Biochemist: The target is an ABM domain-containing protein, with this sequence: MSEVAVVALIVAKPGAEAKLLEQLEGIVGPTRSEEGALQYDLHRDLQEPRRFIFIERWASEAALAAHARSAHIDAYKRAAADWIESSEIRVASKVA

The starting binder is an antibody Fv: VH: QVQLQESGPGLVKPSQTLSLTCSFSGFSSSSTLTSDGWIRQPSGKGLEWLAYISFRGKIYYNPSLKSRLTISKDTSKNQVSLKITSVTAADTAVYFCARFPIYDDEYWGQGTLVTVSS VL: DIQMTQSTSSLSASVGDRVTITCRASQRISRYLAWYQQKPGKAVKLLIYYASSLESGVPSRFSGSGSGTDYTLTISSLQQEDFATYFCQQVNSDHWTFGQGTKLEIK

Folding the sequences together gives this model.
Amino acid sequence: MSEVAVVALIVAKPGAEAKLLEQLEGIVGPTRSEEGALQYDLHRDLQEPRRFIFIERWASEAALAAHARSAHIDAYKRAAADWIESSEIRVASKVA
Amino acid sequence: QVQLQESGPGLVKPSQTLSLTCSFSGFSSSSTLTSDGWIRQPSGKGLEWLAYISFRGKIYYNPSLKSRLTISKDTSKNQVSLKITSVTAADTAVYFCARFPIYDDEYWGQGTLVTVSS
Amino acid sequence: DIQMTQSTSSLSASVGDRVTITCRASQRISRYLAWYQQKPGKAVKLLIYYASSLESGVPSRFSGSGSGTDYTLTISSLQQEDFATYFCQQVNSDHWTFGQGTKLEIK
């Protein structure tokens, strides 16, 4: 089975950066404990401080699917909904 | 709103090819990451996965049936199709299509009965 | 292939009962295990994924547990609408397989 790469971009509403960051930090630990979570790293954009970036690697499609529907992701989505301006998720296969 | 509808021949003669099409409606037309596949259930029996196309476009077949199966996806028509060659009475079943979005609940069609009989 | 075994094919119970349905995998599946409900003449409905996570819209009386090769579905207080056939499914390998099903009948 081959790895699945993910880049997730989440932009906070103006003034909601700290609240969103707290929620995003809160899912890092539980996500890293998931079976098949190879990399799950939270970053802040150097040019747009309202933009947060996850760089992720998953052992399999099953692992990513389980993560996407996990209890901690569901809870995060409910808690953070009002603070998110936009989000974008790119799922990719490693080429090189 | 969201619907999956299987379309198939109803009756197929032994040794012929069974062709099935699943039409999706009510989903966003933009690039939704989904895995799509086919499952069958003979009368009074359990469920058997046949094939699916993963959200990365990789195709997986049930290995006991792999030589007879072909799955394909037509994104312009919002359809996923399955062909089963050289059918026998053992292929008589209700056939379901299903869609598995990465970030949403899964959806199943209502099923279509295919009978293999002379 | 990973074989999934549901040792009980049929189980009778009354409304209000606590019911447990078991599923055993032929090898470890790392909790990549789903439970489905199917009523006669209808499509399957996902109840539980990743062994213990409840699907959206599924009543909280349903729960799943297990690890390794042994998994269970529990209905804490059986309701009239819960009489159906229940299937486990492994999604650990590229060749997904289902258990044979356990039919839950009203007593």

Where do they meet?

Structural biologist: Mainly along the target's helical stretch from E61 to R69, with strand residues I89 and V91 alongside and loop residues S2 and E35 at the edges. Numbering runs sequentially along each chain, rather than by an antibody scheme. All structures and outcomes here are computed from models of the interface, not measured.

Biochemist: Does VH I102→P leave binding better or worse than at the start?

Structural biologist: Far worse, by prediction. VH I102, in CDR-H3, rests against target L64, and the mutant cannot be placed reliably on the target. Proline may distort the loop as well as remove that hydrophobic contact. The starting design remains the incumbent, our best so far.

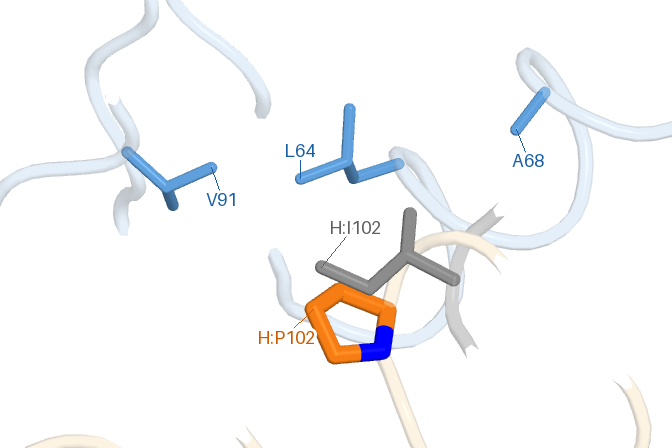
VH I102→P beside target L64, A68 and V91, with the old side chain gray, the new one orange and target residues blue. Only one of the repeated predictions is pictured each time, with dashes for its possible hydrogen bonds; the discussion ignores those that don't recur across predictions.

Biochemist: Is the VH R56→V mutant worse at binding?

Structural biologist: No, it is predicted to be better, and becomes the incumbent. In CDR-H2, arginine forms a salt bridge with target E61, touches V4 and hydrogen-bonds to S2, E3 and S93. Valine simply leans on E61, but VH Y60 gains a hydrogen bond to that glutamate and VH I102 reaches target A65. The smaller residue may let its neighbours settle closer.

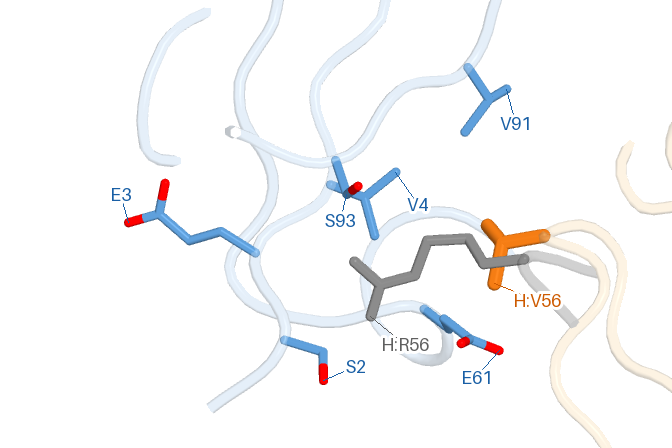
VH R56→V with target S2, E3, V4, E61, V91 and S93.

Biochemist: Suppose VH F55→H/V56→R were introduced. What would happen?

Structural biologist: Binding would probably weaken greatly. VH F55 normally covers target E61, L64 and V91, and no dependable bound arrangement emerges for this pair. Polar histidine may suit that largely hydrophobic patch poorly, though the returning arginine could share the blame.

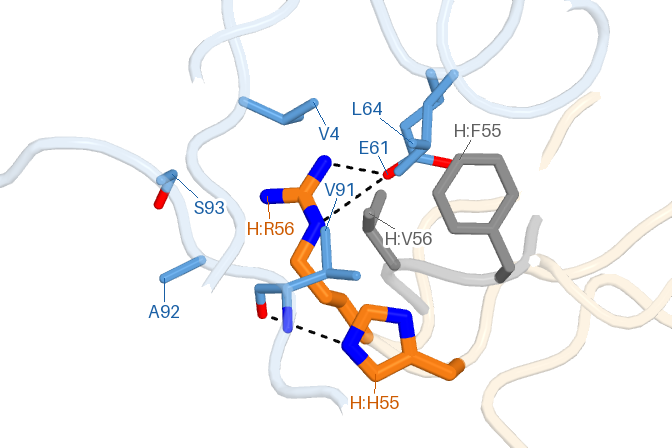
VH F55→H/V56→R near target V4, E61, L64 and V91.

Biochemist: Does VH F55→M reduce affinity?

Structural biologist: Yes, predicted affinity falls. Of the ring's partners, methionine keeps only target L64. The bond from VH Y60 to target E61 also goes, as does the contact of VH I102 with target A65. A flexible chain seems a poor substitute for a broad, flat ring.

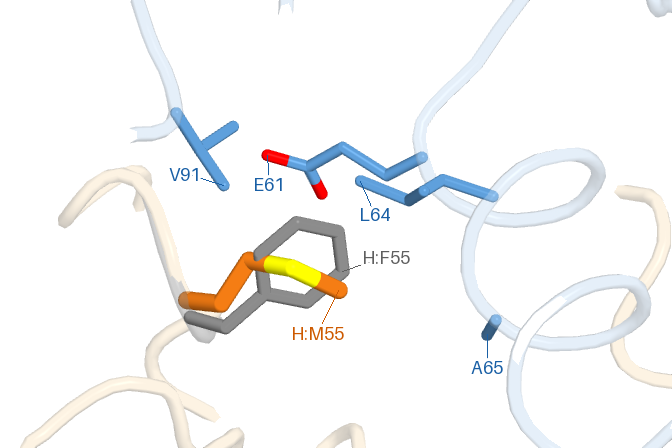
VH F55→M with target E61, L64, A65 and V91.

Biochemist: True or false: VH S54→G/D104→G changes binding very little.

Structural biologist: False; modelled binding deteriorates sharply. In the incumbent, VH S54 hydrogen-bonds to target E61, and the VH D104 backbone to target R69. The mutant gives no trustworthy complex. Glycines remove the serine hydroxyl and may loosen both loops.

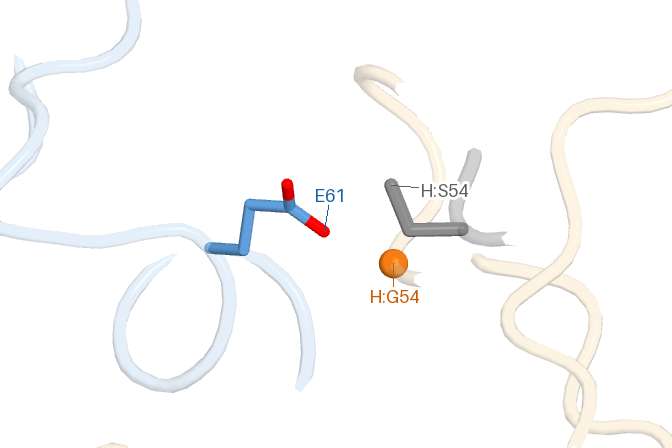
VH S54→G beside target E61.

Biochemist: What's the effect of VH D104→G/VL Y49→W?

Structural biologist: Negative, in the prediction. Glycine loses the backbone bond to target R69, only grazing it and K77. Tryptophan, at a framework position, still lies against R69 but lacks tyrosine's bond to its backbone. VH D105 also loses its salt bridge to that arginine, and VH I102 leaves target A65. The thinner network around target R69 plausibly accounts for the decline.

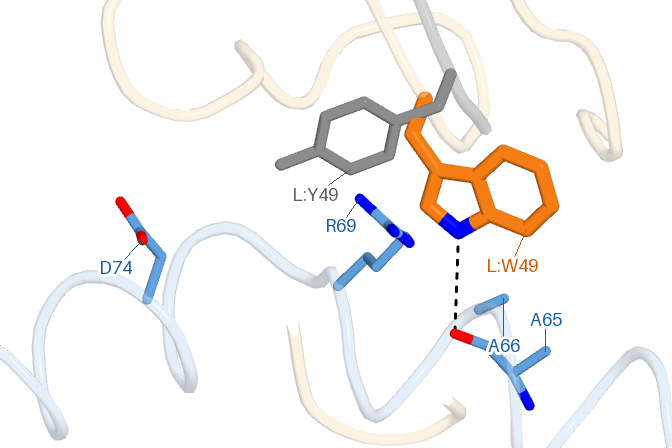
VL Y49→W with target A65, A66, R69 and D74.

Biochemist: Tell me whether VH I102→L/VL N92→S binds better or worse than the incumbent.

Structural biologist: Better, as computed, and both replacements carry forward. Leucine keeps target L64 and A65 and adds A68, perhaps because branching farther from the backbone fits this helix. In CDR-L3, VL position 92 trades a faint contact with target A62 for one with M1. Neither replacement is tested alone, so the credit stays with the pair.

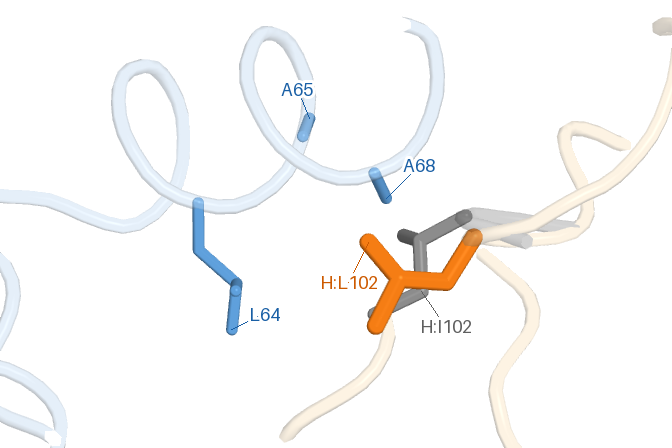
VH I102→L against target L64, A65 and A68.

Biochemist: Is VH F55→I/V56→R worse than this new incumbent?

Structural biologist: Yes, it is predicted to be worse. Isoleucine touches target E61 and V91 and makes a backbone hydrogen bond to E61, but misses L64. Arginine regains its salt bridge with target E61, while VH Y60 loses its bond there and VH L102 loses target A65. The added polar contacts apparently fail to compensate.

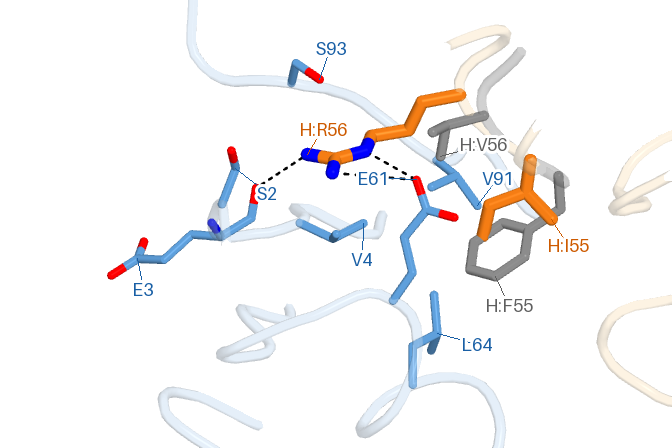
VH F55→I/V56→R near target E3, V4, E61, L64 and V91.

Biochemist: What would happen with VH L102→W/VL S30→Y?

Structural biologist: Binding would be expected to weaken severely. The leucine fits against target L64, A65 and A68, and the serine hydrogen-bonds to target E35. With both enlarged, the Fv finds no convincing placement. Crowding is plausible, but I cannot assign it to either position.

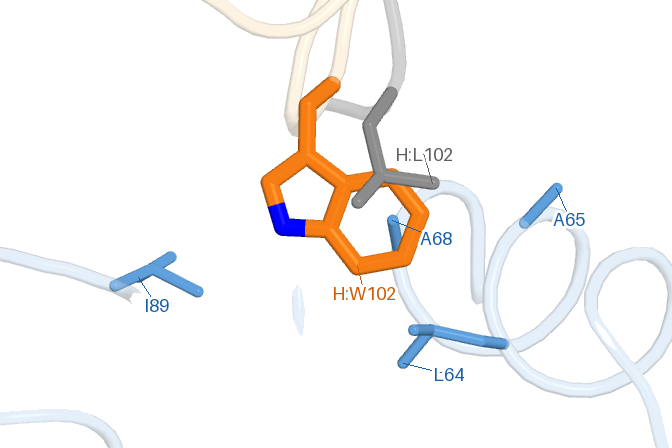
VH L102→W with target L64, A65, A68 and I89.

Biochemist: Does VH S54→N/Y103→F lower affinity?

Structural biologist: Yes, computed affinity decreases. Asparagine still bonds to target E61, but VH V56 and Y60 lose hold of that residue. Phenylalanine stays against target A68 and I89, without the backbone hydrogen bond to K77. Each replacement looks conservative, yet together they seem to disturb the surrounding fit.

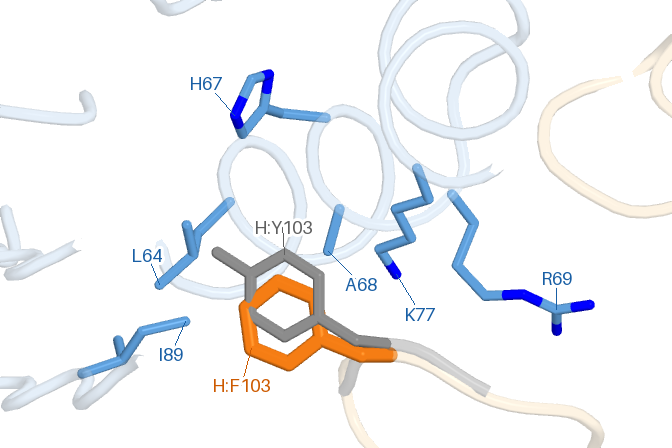
VH Y103→F among target L64, A68, K77 and I89.

Biochemist: True or false: VH D105→E/VL V91→L makes little difference.

Structural biologist: True, by prediction, so the incumbent stays. The longer glutamate loses the salt bridge to target R69, and either VL residue merely brushes target A62. VL Y49 gains a hydrogen bond to target D74, which may offset the loss.

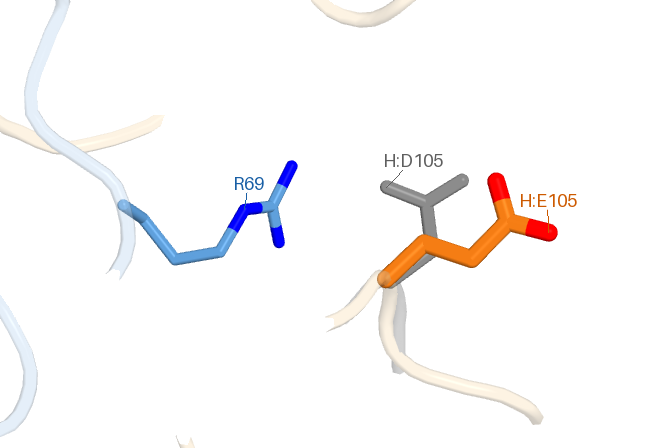
VH D105→E beside target R69.

Biochemist: Briefly, what's the effect of VH L33→G/VL Y32→D?

Structural biologist: Strongly negative, as modelled. Glycine gives up leucine's packing against target I89 and V91, and aspartate abandons tyrosine's cover of target A62, A63 and A66 for a salt bridge with R69. The Fv shifts, and VH D104 and D105 lose their bonds to that arginine. Uncovering both hydrophobic patches probably costs more than the new charge pair returns.

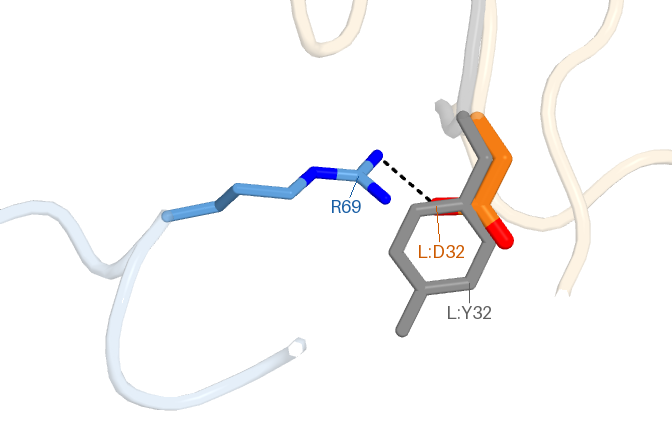
VL Y32→D near target R69, with the old binder laid onto the new pose.

Biochemist: Does VL Y49→L leave binding better or worse?

Structural biologist: Neither; predicted binding is about equal, and tyrosine stays. Leucine cannot make tyrosine's hydrogen bonds to target R69 but still presses against it, while VH Y103 picks up target I73. Those hydrogen bonds appear dispensable here.

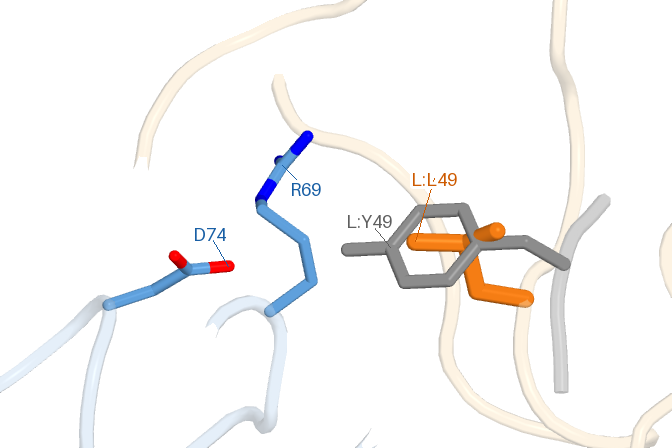
VL Y49→L with target R69 and D74.

Biochemist: Is the VL Y32→L/S92→T mutant a worse binder?

Structural biologist: Yes, it is modelled as worse. Leucine retains target A66 but loses A62 and A63, and threonine has no stable partner where serine skimmed target M1. New contacts elsewhere, with target I73 and D74, do not rescue it. I suspect the alanine patch needs a ring's breadth, though the pair cannot prove that.

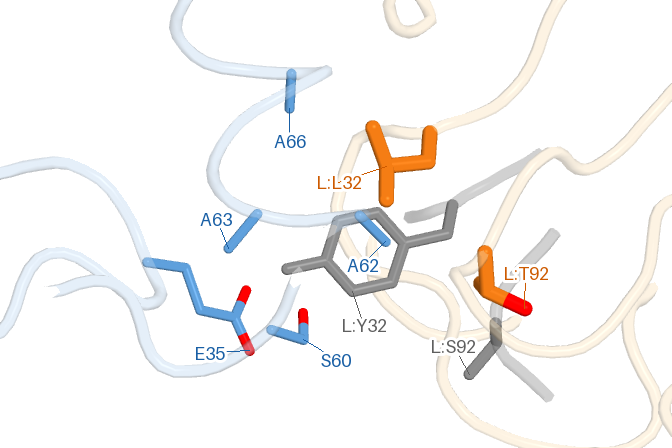
VL Y32→L/S92→T near target E35, A62, A63 and A66.

Biochemist: Suppose the binder carried VH S54→D/Y60→N. What then?

Structural biologist: Predicted binding would drop steeply. Both original hydroxyls hydrogen-bond to target E61, and the mutant has no credible docked structure. Aspartate would bring a negative charge beside that glutamate, while asparagine may be too short to reach it.

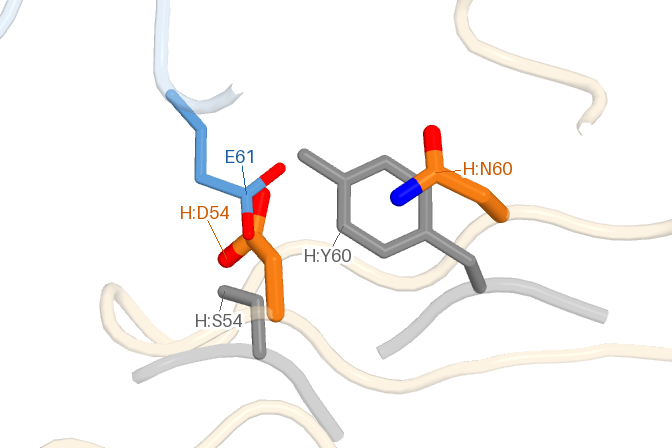
VH S54→D/Y60→N around target E61.

Biochemist: Does VH F55→Y reduce affinity?

Structural biologist: No, computed affinity holds steady, and the incumbent is kept. Tyrosine stays against target E61 and L64, losing V91 but adding a hydrogen bond to the E61 backbone. That fits a preference for a six-membered aromatic ring here.

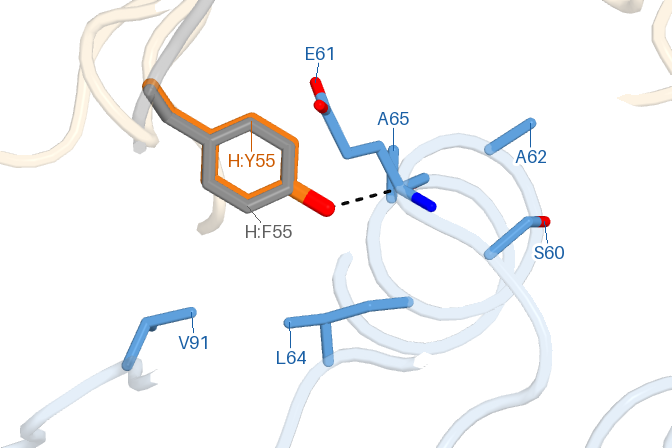
VH F55→Y with target E61, L64, A65 and V91.

Biochemist: True or false: VL R28→Y/Y50→V changes binding very little.

Structural biologist: False; predicted binding improves, making this the incumbent. In CDR-L1, arginine has no lasting partner, whereas tyrosine lies against target E35 and hydrogen-bonds to it. In CDR-L2, valine preserves the contact with target A66. VH Y103 gains target I73, and VL Y49 exchanges its bond to the target R69 backbone for one to D74. Either replacement, or both, could be responsible.

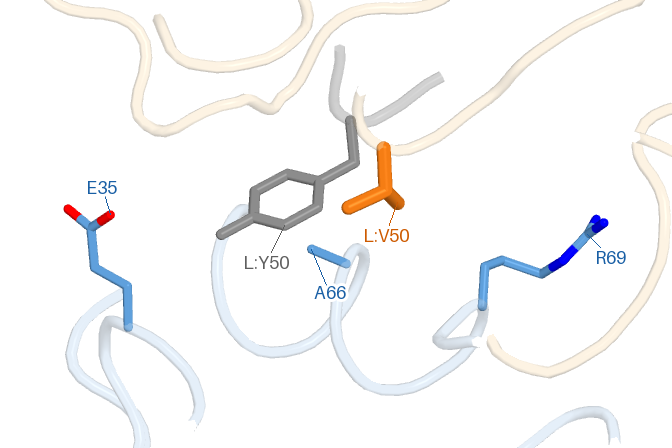
VL Y50→V with target E35, A66 and R69.

Biochemist: And the effect of VL S92→G?

Structural biologist: Neutral, as predicted, so serine stays. It scarcely reaches target A62, and glycine only grazes target M1 and A62. There seems to be little at stake in this side chain.

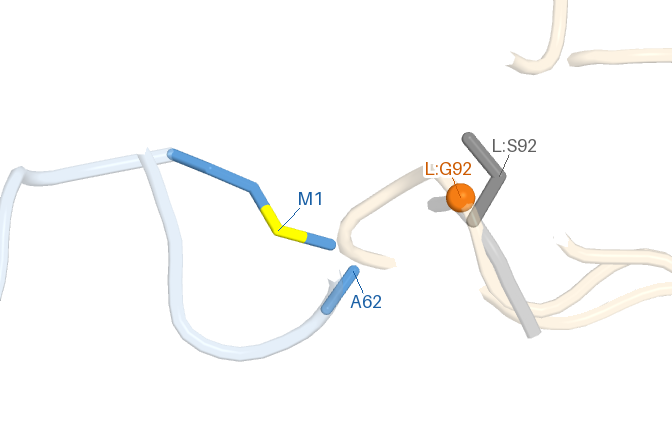
VL S92→G near target M1 and A62.

Biochemist: Which design is best overall?

Structural biologist: The one carrying VH R56→V/I102→L and VL R28→Y/Y50→V/N92→S. It is predicted to bind far better than the start, with moderate confidence in the modelled interface.

Its sequence is: VH: QVQLQESGPGLVKPSQTLSLTCSFSGFSSSSTLTSDGWIRQPSGKGLEWLAYISFVGKIYYNPSLKSRLTISKDTSKNQVSLKITSVTAADTAVYFCARFPLYDDEYWGQGTLVTVSS VL: DIQMTQSTSSLSASVGDRVTITCRASQYISRYLAWYQQKPGKAVKLLIYVASSLESGVPSRFSGSGSGTDYTLTISSLQQEDFATYFCQQVSSDHWTFGQGTKLEIK

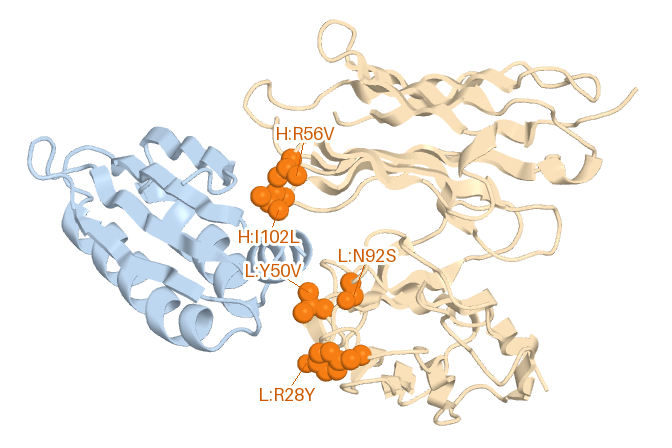
The whole final complex, with the target pale blue, the binder pale orange and side chains that differ from the start as orange spheres.

Biochemist: So what does this target want from a binder?

Structural biologist: The predictions favor well-fitted hydrophobic cover, bordered by polar contacts. Over target L64, A65, A68, I89 and V91, that means phenylalanine or tyrosine at VH 55, together with VH L33, L102 and Y103. VL Y32 spans the target's alanine patch at A62, A63 and A66.

Around target E61, they favor the neutral hydroxyls of VH S54 and Y60, with compact valine at VH 56 in preference to arginine, despite its salt bridge. VL Y28 and S30 offer hydroxyls to target E35. Target R69 meets the VH D104 backbone, VH D105, VL E55 and VL Y49, although leucine serves about equally at VL 49 and the VH D105 salt bridge seems negotiable.

They argue against proline at VH 102 and methionine at VH 55. Less certainly, because the evidence comes from pairs, they also disfavor tryptophan at VH 102, an acid beside target E61, glycine at VH 33, 54 or 104, and losing the ring at VL 32.